The target is an archaeal protein annotated as an Lrp/AsnC family transcriptional regulator. Its binding site spans several strands and the helices and loops beside them.

Target sequence: MAKLSKAKRGKKRWIGLMIDQKPISRSILEEKIDETMQGIDWKLYDLVGSDLHTVAILKTSLGDSQEAKDRINSIEGISTLTTSGKIRLVRERLSINK

The binder is an antibody Fv, which starts as: VH: QVQLVQSGAEVKKPGASVKVSCKASGYTFALSWINWMRQAPGQGLEWMGWILVALANPTYADKFQGRVTFTLDTSISTAYMELSRLRSDDTAVYYCARIYFRNISTDPLDIWGQGTLVTVSS VL: DVVMTQSPLSLPVTLGQPASISCRSSQSVVEDDGTNDLHWYLQKPGQSPQLLIYEASKRFSGVPDRFSGSGSGTDFTLKISRVEAEDVGVYYCMQGNHLPITFGQGTKLEIK

In silico complex, binder last:
């Protein structure tokens, strides 16, 4: 994958995730993600569960965003829901206002 | 075939409540938001809010806050909209429509229910 | 609330002629990745709305290529290259970038 220009490397993307498994610990989820996300800087935020599913927010760079989504969607039981350059918009769409 | 099928028309008196159902089929219900819109006779479309199915978390437009409730029965892939303390100006066709995960960065409403006419008259 | 303003509100067109509908938002509806959260719907007489164009310029599945969308930020246009009888109805633009979700007033397309 070609690297982005210096001007674009500082931009971030916030990706809303759905996980079919509940409850899931943060450490277990991070291990699942790490298995497929080698070479991509990422961090989890906002792990929120319900009786049915868990949602979380994944931070990546702009340049890694599409590849990150493709890799996350390859994990059984995990899907991407929404993406924005602003975490507030992702939280609003997921109805997990902070 | 992906579809949303709504319950039938309702006639209500002022002060009553109405509950409209929206049954989803042909896709993974949990990966969607179910939106509710209404359209008064001869008027445009008005968004009432949505519910994120995965968390059963509703968001209501301010105008309807306190009068509308969105609920789910995930065992039958069905969403419900209940509007209370009905007035004559609540007479409208009520629509459900989905936002689905394939629209990751934006919120298009790709599949709509057929609409439910609610008439409020004394 | 983001106000979506459509022009014209009434659009009589001769069959086979082009049509153009404008939609302007009171705030930008573009995501930071350049994607426009702006969508176009057609409501044919007696029917529910149906998605025509999503993300300003992308045709939804099954939509004829005589429909095209353009614009970015706050100014958007829907074009029909050659109007057919089945194109009659009310056209709405919608933004989803800001809650509450808001629609334009509608443009009624009629054959004259």
């Amino acid at each position: 994958m070609a690297k982005l220009s210096k001007a674009k490397r500082g931009k971030k993307r916030w990706i809303g995730l759905m996980i079919d498994q509940k409850p899931i610990s943060r450490s277990i989820l991070e291990e699942k993600i790490d298995e497929t996300m080698q070479g991509i800087d990422w961090k989890l935020y906002d792990l929120v569960g319900s009786d049915l599913h868990t949602v979380a927010i994944l931070k990546t760079s702009l340049g890694d965003s599409q590849e990150a989504k493709d890799r996350i969607n390859s994990i059984e039981g995990i899907s991407t829901l929404t993406t924005s350059g602003k975490i507030r918009l992702v939280r609003e769409r997921l109805s997990i206002n902070k | 075939q992906v579809q949303l099928v709504q319950s039938g028309a309702e006639v209500k008196k002022p002060g009553a409540s109405v509950k409209v159902s929206c049954k989803a089929s042909g896709y993974t219900f949990a990966l969607s938001w179910i939106n509710w819109m209404r359209q008064a006779p001869g008027q445009g479309l008005e968004w009432m809010g949505w519910i994120l199915v995965a968390l059963a978390n509703p968001t209501y437009a301010d105008k309807f806050q306190g009068r509308v409730t969105f609920t789910l029965d995930t065992s039958i892939s069905t969403a419900y909209m209940e509007l209370s303390r009905l007035r004559s100006d609540d007479t409208a066709v009520y629509y459900c429509a989905r936002i689905y995960f394939r629209n990751i960065s934006t919120d298009p409403l790709d599949i709509w229910g057929q609409g439910t006419l609610v008439t409020v008259s004394s | 609330d983001v106000v979506m303003t459509q022009s014209p509100l009434s659009l009589p067109v001769t069959l086979g002629q082009p049509a153009s509908i404008s939609c302007r938002s009171s705030q930008s509806v573009v995501e930071d990745d350049g994607t426009n959260d702006l969508h176009w719907y057609l409501q044919k007489p007696g029917q529910s709305p149906q998605l025509l164009i999503y993300e300003a310029s992308k045709r939804f599945s099954g939509v004829p290529d005589r429909f095209s969308g353009s614009g970015s930020g706050t100014d958007f246009t829907l074009k029909i290259s050659r109007v057919e009888a089945e194109d009659v109805g009310v056209y709405y633009c919608m933004q989803g970038n800001h809650l509450p979700i808001t629609f334009g007033q509608g443009t009624k397309l009629e054959i004259k």

Numbering runs sequentially along each chain rather than following an antibody scheme. Binder residues are marked heavy or light, and all others belong to the target. Every structure and binding outcome here is computed, not measured.

At the start, the heavy loops cover a hydrophobic patch formed by M18, V55, L81 and L94. Nearby, R93 lies against heavy W33 and heavy W50 and forms salt bridges with heavy D107, light E31 and light D37. Each variant is built from, and compared with, the working design, the best so far.

The first variant substitutes F to N at heavy position 101, in CDR-H3. Its predicted affinity improves greatly. The phenylalanine only grazes T80 and L81, whereas the asparagine rests against T82 and hydrogen-bonds to it. Light E31 also gains a hydrogen bond to the G85 backbone. A compact side chain seems to suit this strand better than a bulky ring. This becomes the working design.

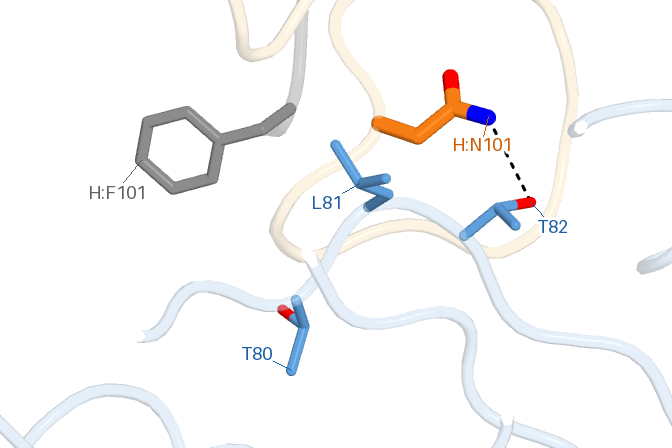
F to N at heavy position 101, with the old side chain gray, the new one orange, and target T80, L81 and T82 blue. In every panel, a dashed line is a polar contact in that particular model; the description keeps to bonds found in a majority of the models.

With S to N at heavy position 105, the modelled binder is neither stronger nor weaker. Both residues contact T83 and hydrogen-bond to R93 through their own backbone, which may explain why the exchange matters little.

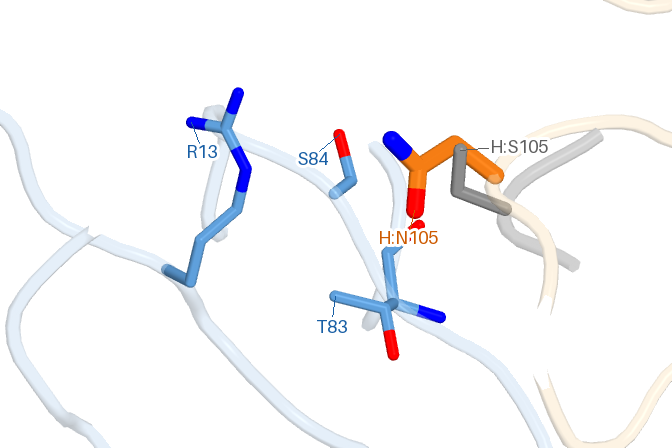
S to N at heavy position 105, near target R13, T83 and S84.

A variant combining W to D at heavy position 33, L to M at heavy 55 and R to Y at heavy 102 is expected to associate far less readily. It cannot be placed reliably on the target, so its contacts are unknown. Heavy W33 in CDR-H1 normally lies against L81, T82 and R93, and putting a small acid there is a plausible cause, though the other substitutions may contribute.

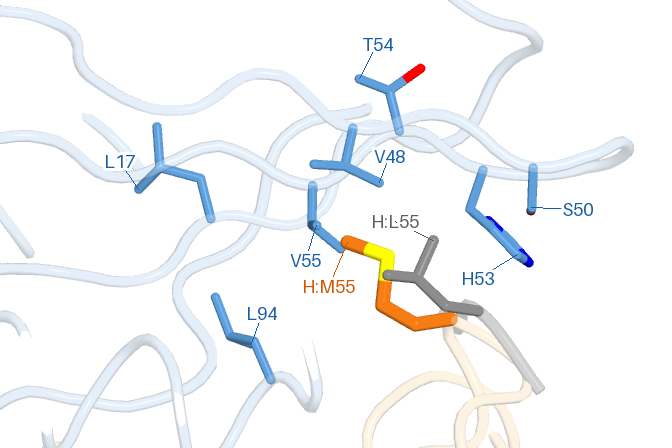
L to M at heavy position 55, overlaid on the working design's pose near target V48, H53, V55 and L94.

Next come L to Y at heavy position 31, D to F at light 32 and D to K at light 37. This variant is predicted to bind more weakly. The tyrosine gives up L81 but hydrogen-bonds to D20 and S79, while the phenylalanine trades a backbone hydrogen bond to K11 for contact with G85 and K86. The lysine replaces a salt bridge to R93 with a nearby positive charge, a likely source of repulsion.

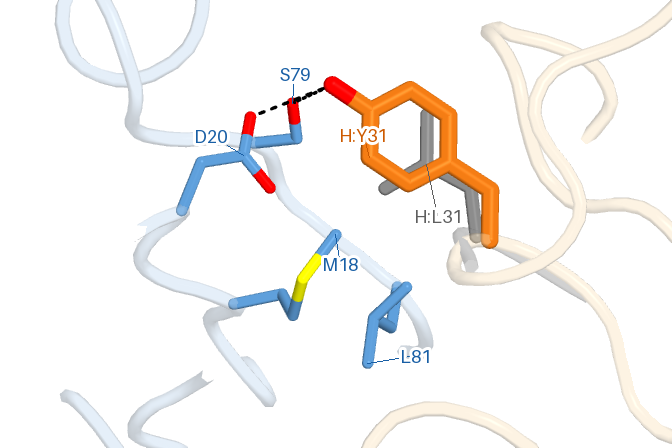
L to Y at heavy position 31, near target M18, D20, S79 and L81.

Modelling suggests that N to S at heavy position 101 with D to S at light 33 leaves recognition about the same. Heavy S101 hydrogen-bonds to the T80 backbone instead of T82, and light S33 gives up a salt bridge with R13. New contacts elsewhere, including heavy L55 with V48, may compensate.

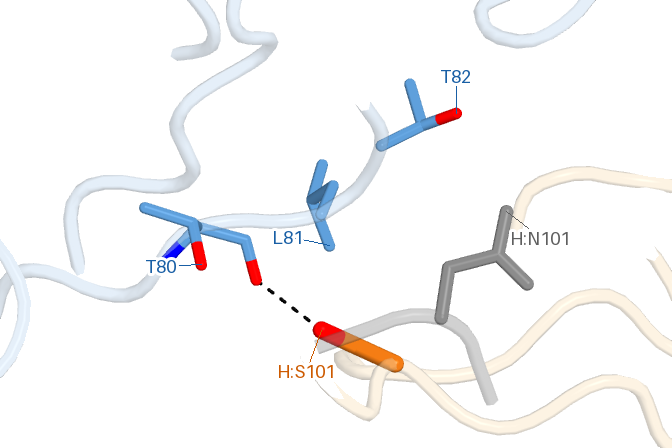
N to S at heavy position 101, beside target T80, L81 and T82.

Given L to D at light position 99, in CDR-L3, predicted binding drops. The leucine rests against E92, and the aspartate puts a negative charge next to that acid, probably turning a useful contact into a repulsive one.

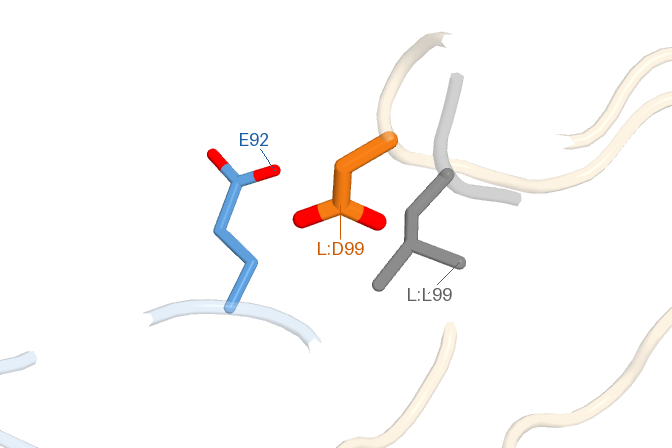
L to D at light position 99, beside target E92.

With N to D at heavy position 101 and D to E at light 33, computed affinity declines. The glutamate keeps the R13 salt bridge but loses L62, and the aspartate no longer hydrogen-bonds to T82. Hydrogen bonds from heavy R102 to N73 and light E31 to S84 also disappear. A charge beside hydrophobic L81 may be unwelcome, although neither substitution is tested alone.

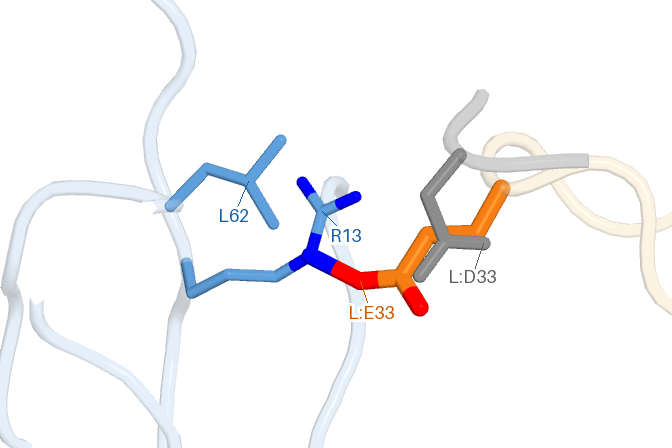
D to E at light position 33, near target R13 and L62.

The variant with A to V at heavy position 54, N to S at heavy 101 and D to N at heavy 107 is predicted to match the working design. The valine adds V55 to its contacts with M18 and H53, while heavy N107 and light D37 lack the earlier salt bridges to R93. Either those bridges contribute little or the extra hydrophobic contact offsets their loss.

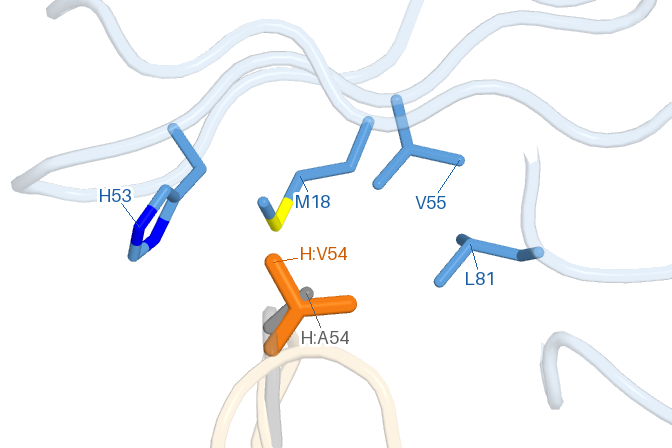
A to V at heavy position 54, among target M18, H53, V55 and L81.

Combining L to N at heavy position 31, N to L at heavy 57 and S to L at heavy 105 makes modelled association much less favorable. Both new leucines keep their predecessors' contacts, but heavy N31 lets go of M18, S79 and L81. Lost cover over the hydrophobic patch is the likeliest explanation, though it is not isolated here.

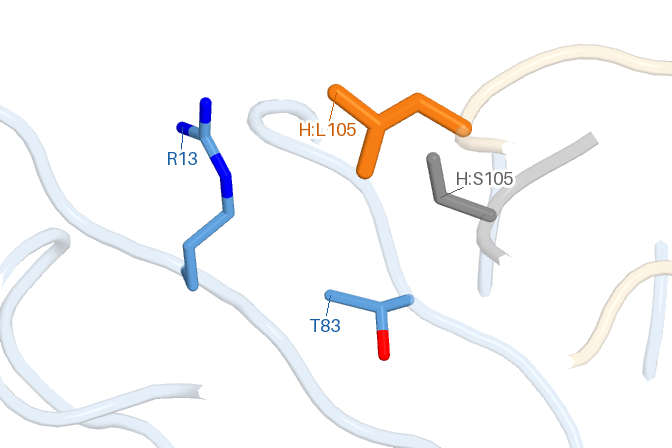
S to L at heavy position 105, near target R13 and T83.

After R to K at heavy position 102, the variant and the working design are expected to bind about equally. The lysine lies against T80 without the arginine's hydrogen bonds to N73 and T80, suggesting that these are dispensable.

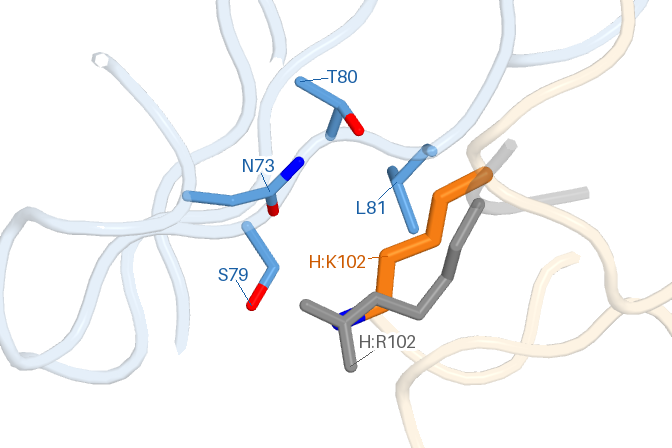
R to K at heavy position 102, near target N73, S79, T80 and L81.

R to T at heavy position 102 has little predicted effect on recognition. The threonine keeps the backbone hydrogen bond to T80, and neighboring heavy N103 takes over the bond to N73. A positive charge appears unnecessary here.

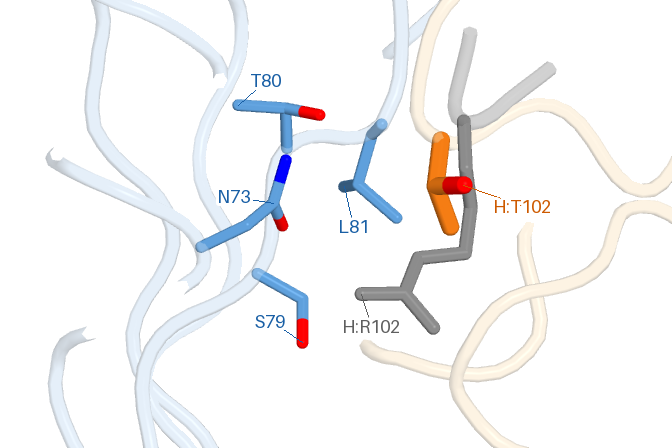
R to T at heavy position 102, near target N73, S79, T80 and L81.

Given N to A at heavy position 57 and N to L at light 97, computed binding rises. The alanine, in CDR-H2, has less contact with S95 than the asparagine, and light position 97 only brushes L89 before and after. Heavy N101 also loosens against T82. The contacts do not explain the gain. Both substitutions join the working design.

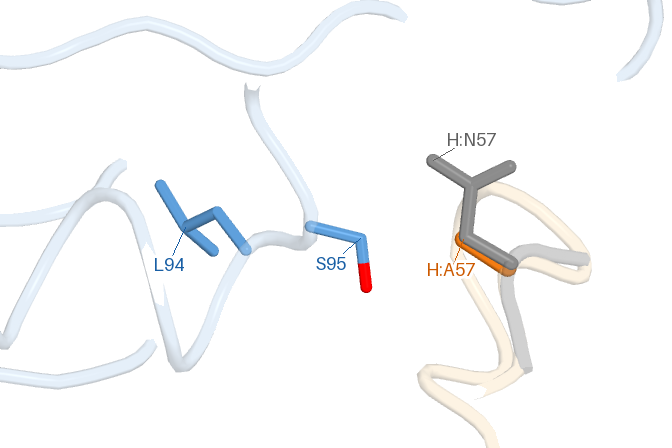
N to A at heavy position 57, beside target L94 and S95.

Another variant carries L to F at heavy position 52, N to P at heavy 101 and F to Y at light 60. In silico, its affinity improves. Where the leucine in CDR-H2 reaches only L94, the phenylalanine spans V55, L81 and L94. The proline settles against L81, and light Y60 makes no lasting target contact. Heavy N103 gains a hydrogen bond to D70, while heavy D107 loses its salt bridge to R93. Fuller coverage of the hydrophobic patch is a reasonable explanation, but no single substitution can be credited. All three are carried forward.

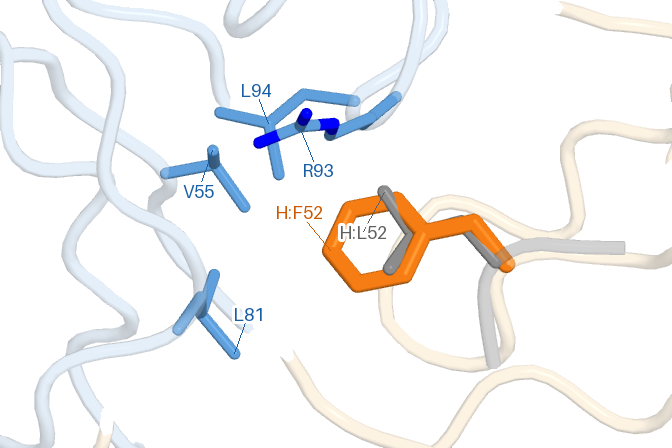
L to F at heavy position 52, among target V55, L81, R93 and L94.

With A to Y at heavy position 30, L to Q at heavy 31 and E to S at light 31, the variant is a much weaker binder in the model. The tyrosine meets M18 and H53 as the alanine does, but the glutamine scarcely reaches the leucine's partners, M18 and S79. The serine loses the glutamate's hydrogen bond to S84 and salt bridge to R93. Either the hydrophobic or the polar losses could account for the decline.

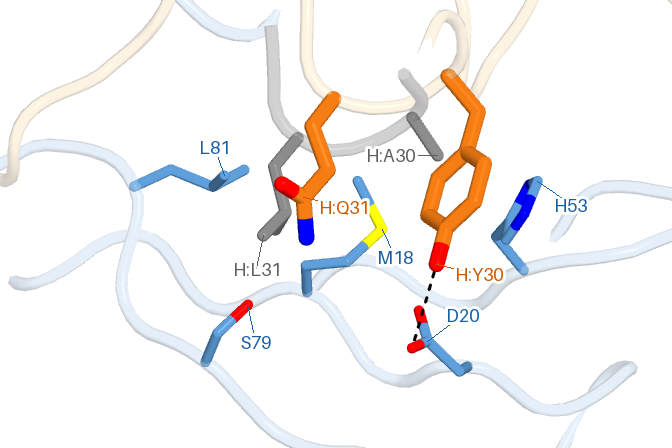
A to Y at heavy position 30 and L to Q at heavy 31, near target M18, H53 and S79.

A variant with A to Y at heavy position 30, F to S at heavy 52 and N to D at heavy 103 is predicted to associate far less readily. No dependable bound structure emerges, so only the old contacts offer clues. Serine is probably too small to replace the ring across V55, L81 and L94. Heavy N103 hydrogen-bonds to Q66 and D70, and an aspartate in its place could repel the latter.

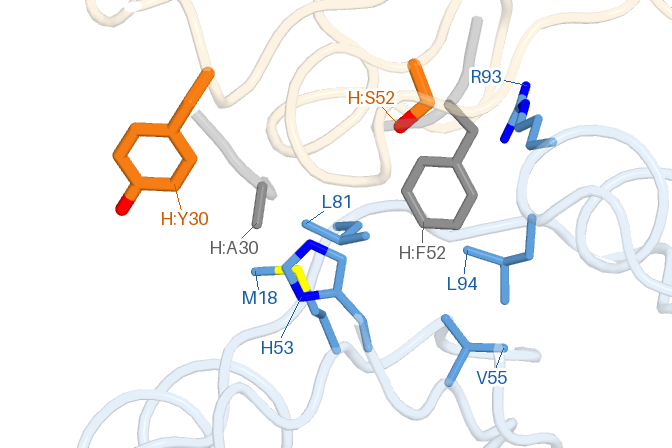
F to S at heavy position 52 and A to Y at heavy 30, with target M18, H53, V55, L81 and L94.

With F to W at heavy position 52 alone, the variant is expected to bind far more weakly. Its placement on the target is uncertain. Since tryptophan is also aromatic and hydrophobic, the result suggests a limit on size or shape in the space that phenylalanine fills.

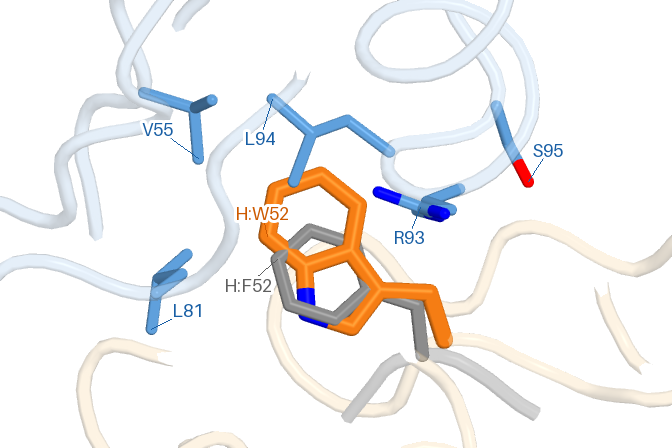
F to W at heavy position 52, among target V55, L81, R93 and L94.

Together, F to H at heavy position 52 and E to D at light 31 severely hinder predicted recognition. Again the model settles on no trustworthy arrangement. Histidine may be too polar for the hydrophobic patch, and the shorter acid may fall short of S84 and R93, but the effects cannot be separated.

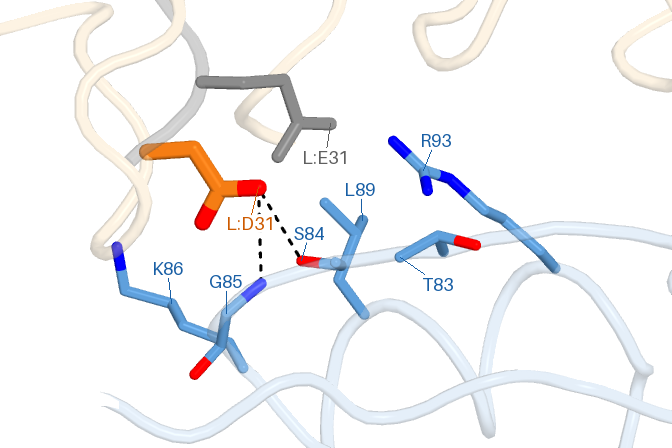
E to D at light position 31, near target S84, G85 and R93.

The best design overall carries heavy F52, heavy A57, heavy P101, light Y60 and light L97. It is predicted to bind far better than the starting design, and its interface is modelled with confidence.

Final sequence: VH: QVQLVQSGAEVKKPGASVKVSCKASGYTFALSWINWMRQAPGQGLEWMGWIFVALAAPTYADKFQGRVTFTLDTSISTAYMELSRLRSDDTAVYYCARIYPRNISTDPLDIWGQGTLVTVSS VL: DVVMTQSPLSLPVTLGQPASISCRSSQSVVEDDGTNDLHWYLQKPGQSPQLLIYEASKRYSGVPDRFSGSGSGTDFTLKISRVEAEDVGVYYCMQGLHLPITFGQGTKLEIK

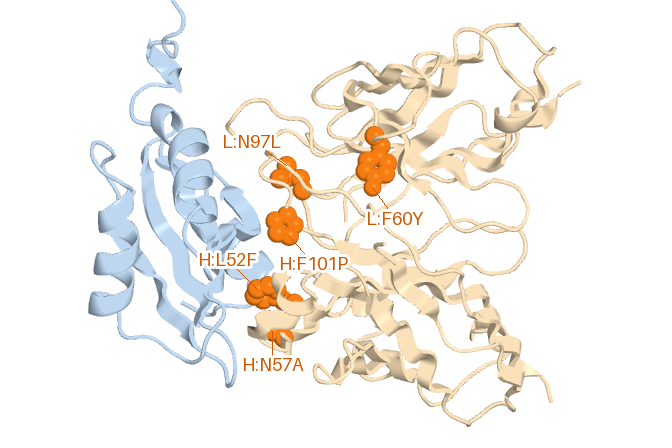
The final complex, with the target pale blue, the binder pale orange and the side chains that differ from the start as orange spheres.

The predictions favor a binder that covers M18, V55, L81 and L94 with well-fitted hydrophobic side chains: leucine at heavy 31, tryptophan at heavy 33 and phenylalanine at heavy 52. Heavy 101 does best with a compact, uncharged residue such as proline or asparagine. Around R93, the favored design keeps heavy W33 and heavy W50 against the arginine and a glutamate at light 31 to pair with its charge. It also keeps neutral residues facing the target's acids, with light L99 at E92 and heavy N103 at D70. Heavy 102 accepts lysine or threonine, and heavy 105 accepts asparagine.

The clearest things to avoid are tryptophan at heavy 52, phenylalanine at heavy 101 and aspartate at light 99. With less certainty, because they appear only in combinations, the predictions also disfavor polar replacements at heavy 31, 33 and 52, acids at heavy 101 and 103, a shorter side chain at light 31 and a positive charge beside R93.